Q: The target is a chemotaxis protein from Nitrobacteraceae: MNEAWTKDEKGNIVVFPLAGYETMVVENQALALRLPFMVQGDKQTSPSGSLQLIISNAADVRDLGQALIDAAERIEQAAKGA

The starting antibody Fv has heavy (HC) and light (LC) chains, each numbered sequentially: VH: QVQLQESGPGLVKPSETLSLTCTVSGGSISSIGSYSGWIRQPPGKGLEWIGSIYHSGRTKYNPSLKSRVTISVDTSKNQFSLKMNSMTAADTAVYYCARLQSESESDYFWFGEEAFEYWGQGTLVTVSS VL: QSALTQPPSVSGAPGQRVAISCTGSSAFDPLYFVAHWYQQLPRTAPKLLIYGDDERLSGVPDRFSGSQSGTSASLVITGLQPEDEADYFCQSSDTSLNALVFGTGTKVTVL

Backbone model:
């Protein structure tokens, strides 16, 4: 069982809508990744949440990128089959 | 100052393929965070988004046109292009190229906020035998 | 299919206030609804006036203002001038279809 997901009192996974993304290659070595998100009451143009992360090598960046592409394909396929 | 100029034929026969090119000056077409697009306007009517191409090469197309549209980039000439197959009289319109130019060193994107800051002057394409 | 509906025309005398509505169909997600506004003078290309609901581009007079609520937006012109006579288009994104949508357009007439 993956216990990494934070849940609320009703057992629902705690998530916030993503407003966008920003990436920057740092010193030709790492990816800085900024993920602005909306808390309740926010407008998309004024997100009050933000997560700033670093991924310290290209292989990990590539693995994450591929996982996101794979997830998008599954979502798109489910929409067609429904 | 970023400037856009459309080029291509003004007359296309029915069932043939339209091919237009937009030349960008005053900014690199491959700038991180930038994107380019094509919009058309039938005479006396509204604007219709055809599609966009991002600095990464990723494309998005109007779902109603997707099956017959290709947008591509030529970075060596600082140009992007529209190819639209199977033209009919209903495709007669002024075709605009347009662009959002980013000066940022980071690749950023805000969901739902896409807009076009720079526009070409437009080129009339008539579909007639 | 998503759609942005605008009144076909509005009119006002010089110095007056006009407002242009932009109403999104139920296909738009209110969480991601952002409206931009373009001015199109006769026989010219559209020009971006307002970005991100309410941010004027450089050189746009402050008599132009934008606002947004839910899946609707409004462009207001105060102190109407003869040079404001043009077509105005709102534009947003249907994020579920990954598509950009222009409004039906509004002709502003200065009397």
């Amino acid at each position: 069982m993956n216990e990494a997901w934070t849940k609320d009192e009703k057992g629902n996974i705690v998530v916030f809508p993503l407003a966008g993304y920003e990436t920057m290659v740092v010193e030709n070595q790492a990816l800085a990744l900024r993920l602005p998100f909306m808390v309740q009451g926010d407008k998309q143009t004024s997100p009050s949440g933000s997560l700033q992360l670093i991924i310290s090598n290209a292989a990990d960046v590539r693995d994450l990128g591929q996982a996101l592409i794979d997830a998008a394909e599954r979502i798109e396929q489910a929409a067609k089959g429904a | 100052q970023v400037q856009l100029q459309e080029s291509g034929p003004g007359l296309v026969k029915p069932s043939e393929t339209l091919s237009l090119t937009c030349t960008v000056s005053g900014g690199s077409i491959s700038s991180i965070g930038s994107y380019s697009g094509w919009i058309r306007q039938p005479p006396g009517k509204g604007l219709e988004w055809i599609g966009s191409i991002y600095h990464s090469g990723r494309t998005k197309y109007n779902p109603s046109l997707k099956s017959r549209v290709t947008i591509s980039v030529d970075t060596s000439k600082n140009q992007f292009s529209l190819k639209m197959n199977s033209m009919t009289a209903a495709d007669t319109a002024v075709y605009y190229c347009a662009r959002l130019q980013s000066e940022s060193e980071s690749d950023y994107f805000w969901f739902g906020e896409e807009a076009f800051e720079y526009w070409g002057q437009g080129t009339l394409v008539t579909v007639s035998s | 299919q998503s759609a942005l509906t605008q009144p076909p025309s509005v009119s006002g005398a010089p110095g007056q206030r006009v407002a242009i509505s932009c109403t999104g169909s139920s296909a738009f997600d209110p969480l991601y609804f952002v409206a931009h506004w373009y001015q199109q003078l006769p026989r010219t290309a559209p020009k971006l006036l307002i970005y991100g609901d309410d941010e004027r581009l450089s050189g746009v007079p402050d008599r132009f203002s934008g606002s947004q609520s839910g899946t609707s937006a409004s462009l207001v012109i105060t102190g109407l001038q003869p040079e404001d006579e043009a077509d105005y288009f709102c534009q947003s994104s249907d994020t579920s279809l990954n598509a950009l949508v222009f409004g039906t357009g509004t002709k502003v007439t200065v009397l």

A: All structures and binding effects discussed here are computed predictions, not measurements.

Q: The first trial is HC D107->N, in CDR-H3. Would this variant outcompete the starting design for the target?

A: Plausibly not; they look evenly matched in the prediction. Aspartate and asparagine both make a backbone-to-backbone hydrogen bond with target T23. That bond does not use the side chain, which may be why removing the charge matters little. The starting design stays.

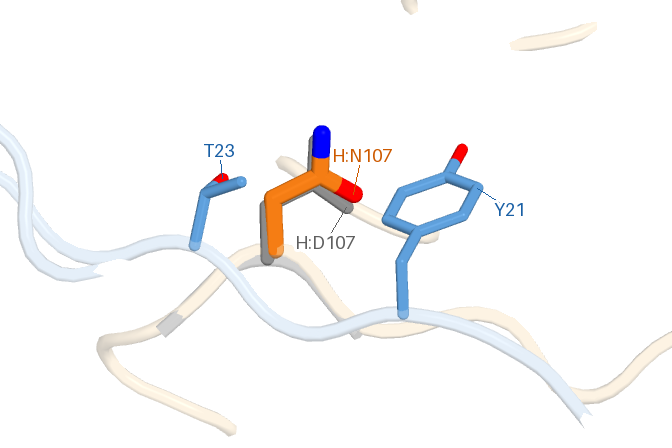
HC D107->N is shown with target Y21 and T23, the old side chain in gray, the new one in orange and target residues in blue. Only one of the repeated predictions is pictured each time, with dashes for its possible hydrogen bonds; the text follows the consensus of the predictions, so the two can differ.

Q: Is LC Y32->R, in CDR-L1, predicted to improve on the best design so far?

A: No, it is a predicted step backward. Tyrosine hydrogen-bonds to the backbone of target L18 and rests against target M38 and Q44. The arginine variant cannot be placed reliably, so its contacts are unknown. A flexible, charged side chain may be a poor substitute for a ring tipped with a hydroxyl.

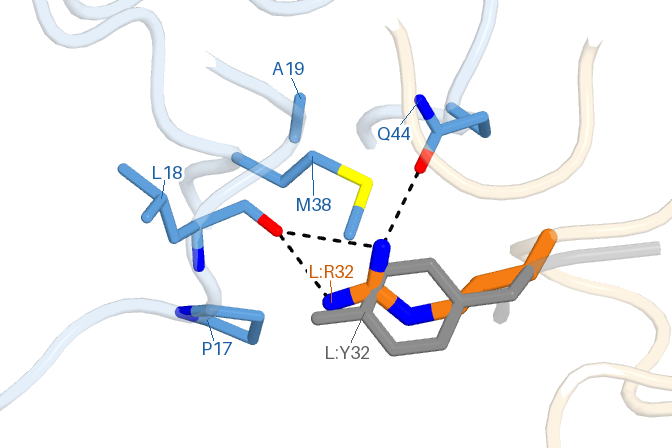
LC Y32->R is shown with target P17, L18, A19, M38 and Q44.

Q: Assume HC F111->T is introduced in CDR-H3. Is binding predicted to drop?

A: Yes, it is predicted to drop sharply. Phenylalanine lies across target L18, A19, G20 and Y21, while its backbone hydrogen-bonds to target Q44 and to the backbone of target A19. No trustworthy pose emerges with threonine, but such a small, polar side chain presumably cannot cover the same surface.

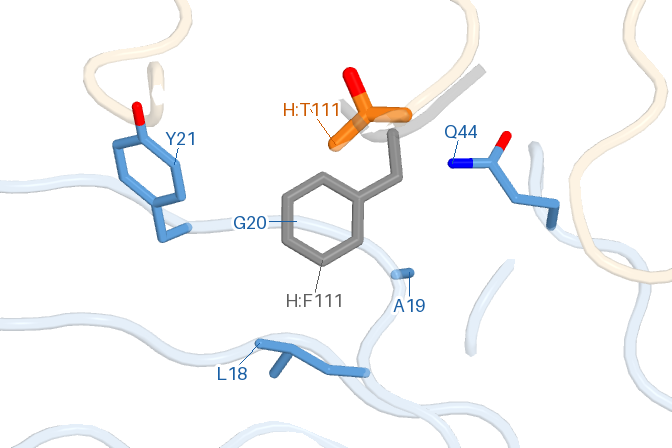
HC F111->T, laid onto the earlier design's pose, appears with target L18, A19, G20, Y21 and Q44.

Q: Would HC E113->M, further along that loop, outcompete the best design so far?

A: Yes, the prediction is that it would. Glutamate sits against target Q44, whereas methionine reaches both Q44 and T45. A long, uncharged side chain may settle against this target loop without the cost of pulling a carboxylate away from water. The mutation is carried forward.

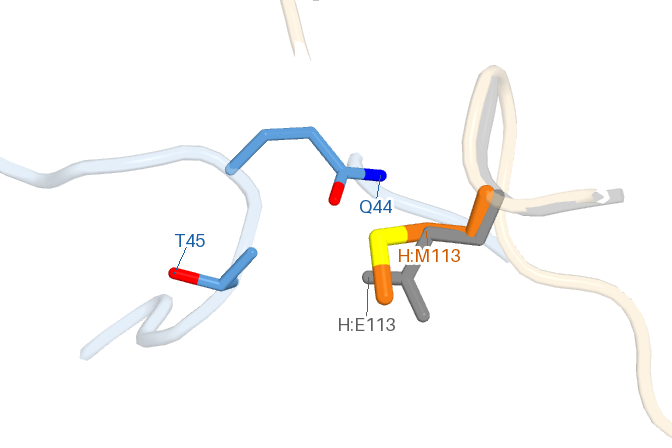
HC E113->M is shown with target Q44 and T45.

Q: With that methionine in place, is HC F111->S predicted to be an improvement?

A: No, predicted binding weakens. Serine keeps no stable contact with the target, giving up both the ring's packing along L18 to Y21 and the backbone hydrogen bonds. Neighboring HC W110 picks up a contact with target G20, but that apparently does not compensate.

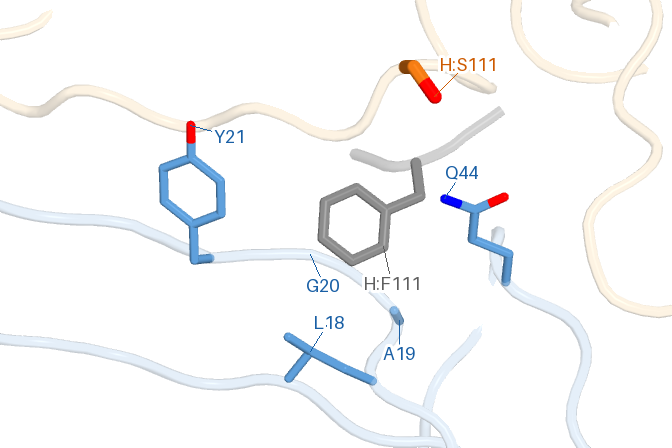
HC F111->S appears with target L18, A19, G20, Y21 and Q44.

Q: Suppose HC F111->T is tried again, now alongside HC M113. Is binding expected to fall?

A: Yes, the predicted fall is again large. Threonine holds none of phenylalanine's contacts steadily. Both serine and threonine have the backbone atoms needed for the hydrogen bonds, so the ring probably helps seat this stretch of backbone. The contacts do not explain why threonine costs more.

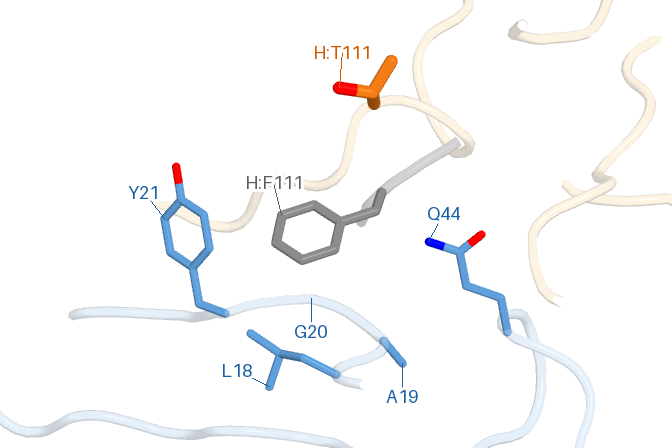
HC F111->T is drawn with target L18, A19, G20, Y21 and Q44.

Q: Would HC M113->Y beat the best design so far in competition for the target?

A: No, it would be expected to lose. Tyrosine meets target Q44 and T45 just as methionine does, so the contacts alone give no reason. Possibly a rigid ring adapts to this loop less well than a flexible chain. Methionine stays.

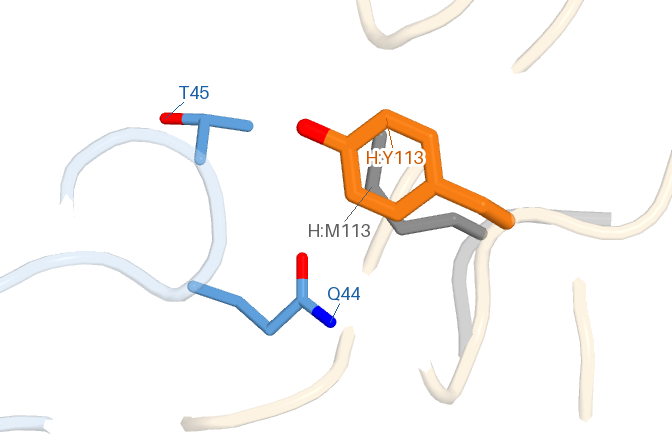
HC M113->Y appears with target Q44 and T45.

Q: Does the prediction make HC F109->Q, in CDR-H3, an improvement?

A: No, the two are predicted to be roughly equal. Like phenylalanine, glutamine leans on target Y21 and shares a backbone-to-backbone hydrogen bond with it. An aromatic ring seems unnecessary beside this strand residue, but with no gain the mutation is not kept.

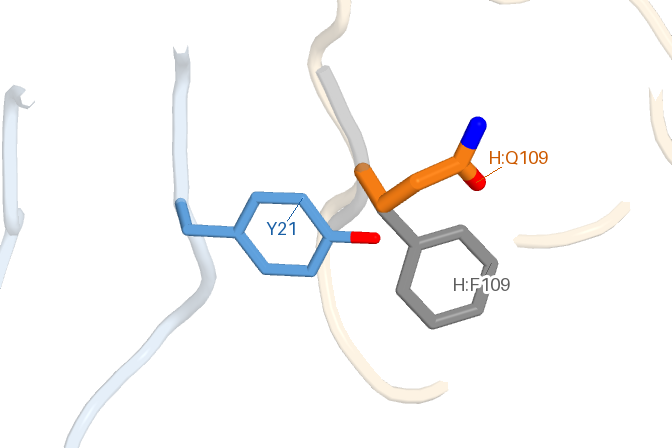
HC F109->Q is shown with target Y21.

Q: Assume LC Y32->I is introduced. Does predicted binding drop?

A: Yes, it is predicted to drop. Isoleucine only grazes target M38 and Q44, where tyrosine packs, and the hydrogen bond to the target L18 backbone disappears. The shorter side chain probably lacks the reach, and it has no polar group to offer.

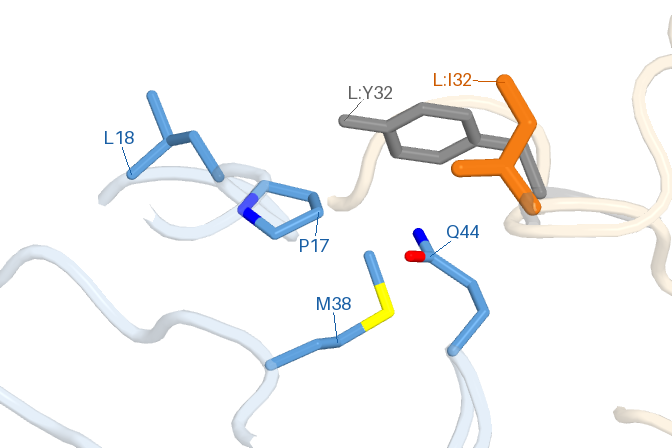
LC Y32->I is drawn with target P17, L18, M38 and Q44.

Q: Would LC G52->D, in CDR-L2, outcompete the best design so far?

A: Plausibly not; the modelled binding is about even. Glycine makes only glancing contact with target T45, and so does aspartate. The position seems to lie at the rim of the interface, where an added carboxylate can remain in water. Glycine is retained.

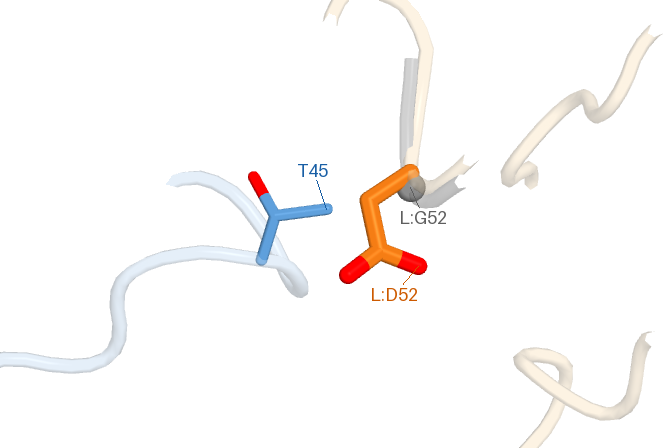
LC G52->D appears with target T45.

Q: Is HC F109->I predicted to be an advance on the best design so far?

A: No, it is a predicted setback. Isoleucine preserves the packing and the backbone hydrogen bond with target Y21, but elsewhere LC V34 in CDR-L1 loses its contact with target Q44. Isoleucine branches right next to the backbone, which might shift how the antibody sits, although the local contacts show no cause.

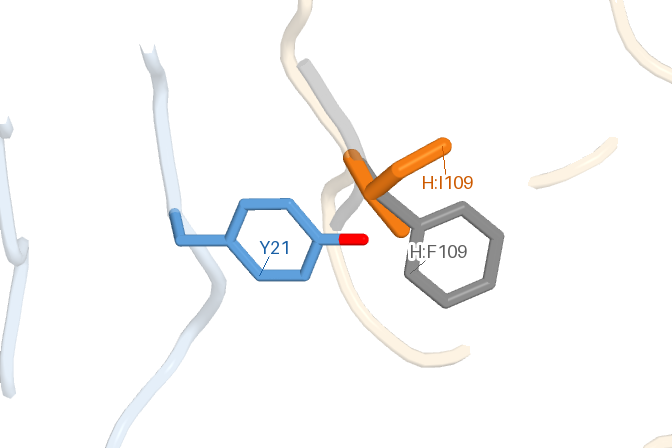
HC F109->I is drawn with target Y21.

Q: Suppose HC F109->G removes that side chain altogether. Is binding predicted to drop?

A: No, it is predicted to stay level. Glycine gives up the packing against target Y21 but keeps the backbone hydrogen bond. Together with the glutamine trial, this suggests the position works mainly through its backbone, though a side chain such as isoleucine can still interfere. Phenylalanine remains.

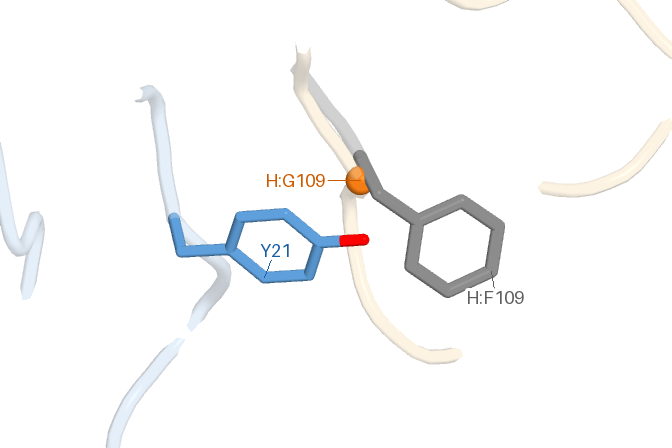
HC F109->G is shown with target Y21.

Q: Would LC Y32->L win the target from the best design so far?

A: No, it is predicted to lose by a wide margin. Leucine merely brushes target M38 and Q44 and lacks tyrosine's hydrogen bond to target L18. Adjacent LC L31 also loses its packing against target P17. This spread to a neighbor may explain why leucine costs more than isoleucine.

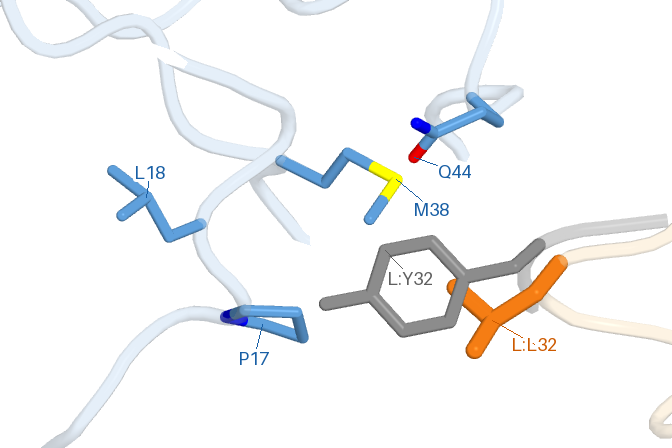
LC Y32->L appears with target P17, L18, M38 and Q44.

Q: Is LC L31->F, at that adjacent CDR-L1 position, expected to be an improvement?

A: No, the prediction is a step backward. Leucine fits against both target P17 and M38, while phenylalanine keeps only P17. Both side chains are hydrophobic, so the difference probably lies in shape, with the larger, flat ring less able to meet both partners.

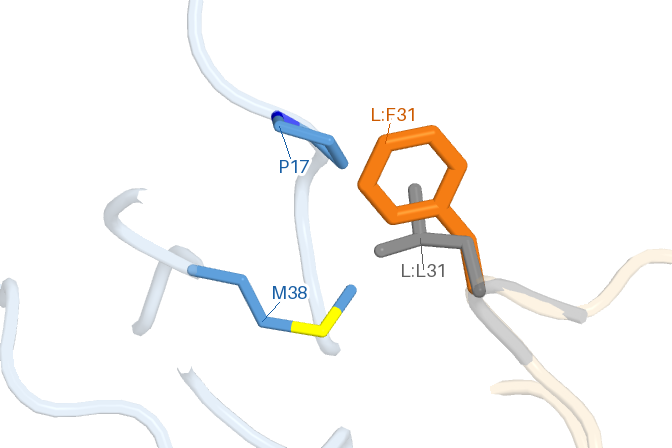
LC L31->F is shown with target P17 and M38.

Q: If HC M113->V is introduced, is binding predicted to fall?

A: Yes, predicted binding falls. Valine hardly reaches target Q44 and T45, both of which methionine lies against. Being nonpolar is apparently not enough here. Taken with glutamate and tyrosine, the result points to a side chain that is at once long, flexible and uncharged.

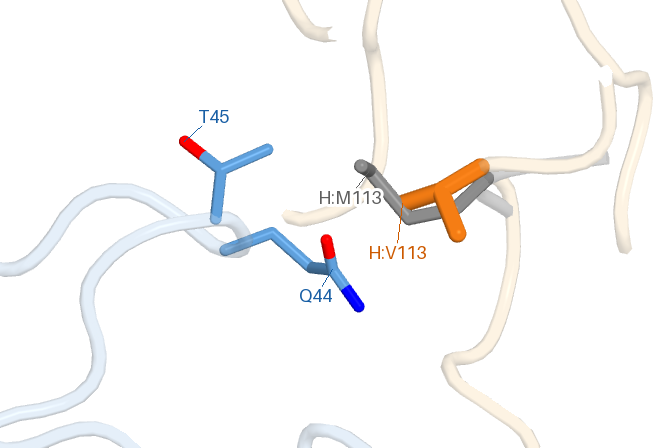
HC M113->V is drawn with target Q44 and T45.

Q: Would LC Y32->E outcompete the best design so far?

A: No, it would be expected to lose heavily. Its pose is too uncertain to say what replaces tyrosine's contacts with target L18, M38 and Q44. Glutamate has no ring, and its side chain normally cannot donate a hydrogen bond, so it may fail at both of tyrosine's jobs.

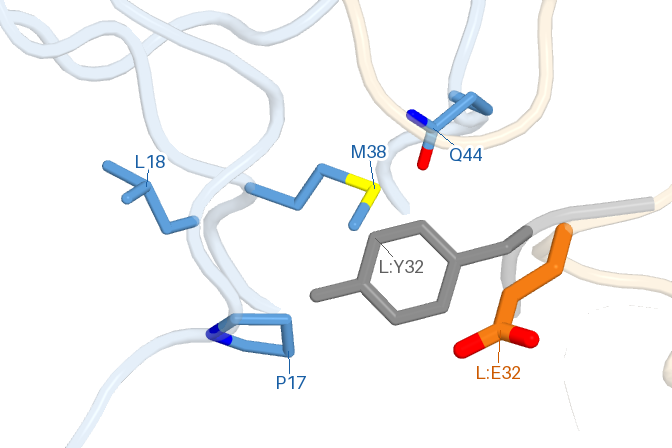
LC Y32->E appears with target P17, L18, M38 and Q44.

Q: Is HC W110->R, in CDR-H3, predicted to improve on the best design so far?

A: Yes, it is a predicted improvement. Tryptophan rests against target A19, P36 and P47. Arginine keeps only P47 of these, but adds a hydrogen bond to the backbone of target Q44. Its long side chain ends in donors well suited to a loop carbonyl, and that bond may outweigh the lost packing. The mutation is kept.

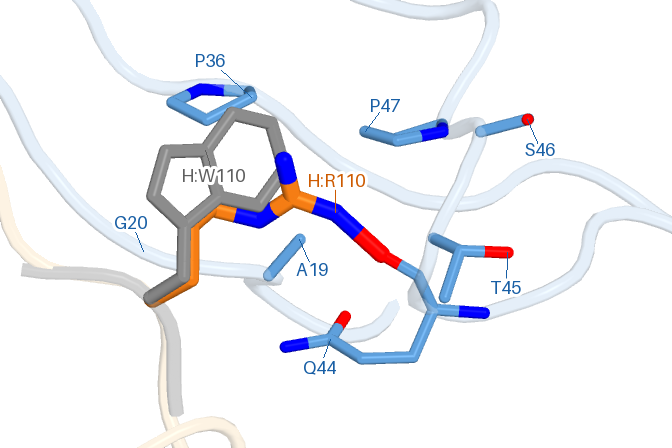
HC W110->R is shown with target residues including A19, P36, Q44 and P47.

Q: Which design is best overall?

A: The one carrying HC E113->M and HC W110->R, with LC unchanged. It is predicted to bind far better than the start, and confidence in its modelled interface is moderate. In this complex HC M113 packs against target Q44 alone, while LC V34 meets both Q44 and T45.

Its sequence is: VH: QVQLQESGPGLVKPSETLSLTCTVSGGSISSIGSYSGWIRQPPGKGLEWIGSIYHSGRTKYNPSLKSRVTISVDTSKNQFSLKMNSMTAADTAVYYCARLQSESESDYFRFGMEAFEYWGQGTLVTVSS VL: QSALTQPPSVSGAPGQRVAISCTGSSAFDPLYFVAHWYQQLPRTAPKLLIYGDDERLSGVPDRFSGSQSGTSASLVITGLQPEDEADYFCQSSDTSLNALVFGTGTKVTVL

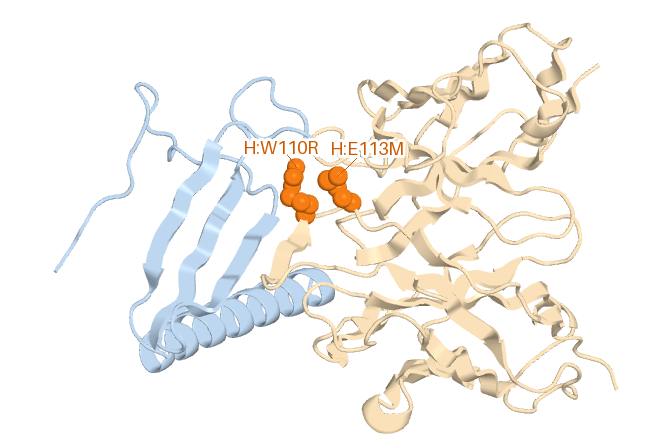
The whole final complex shows the target in pale blue and the binder in pale orange, with the side chains from HC E113->M and HC W110->R as orange spheres.

Q: What does this target want from a binder?

A: The predictions favor a CDR-H3 that runs alongside the target's strand, with HC D107, F109 and F111 pairing their backbones with target T23, Y21 and A19. HC S106 and Y108 contact target E22, though no trial tests them. Two aromatic residues appear to anchor the interface, since every replacement tried lowers predicted binding: HC F111, covering target L18 to Y21, and LC Y32, which packs against target M38 and Q44 while hydrogen-bonding to the L18 backbone.

Against the target loop from Q44 to P47, the predictions favor long, flexible side chains: a hydrogen-bonding arginine at HC 110 and an uncharged methionine at HC 113. Leucine suits LC 31, where it spans target P17 and M38. Asparagine at HC 107, glutamine or glycine at HC 109, and aspartate at LC 52 are tolerated without gain.

The predictions argue against small polar residues at HC 111, charged or aliphatic ones at LC 32, isoleucine at HC 109, valine or tyrosine at HC 113, and phenylalanine at LC 31.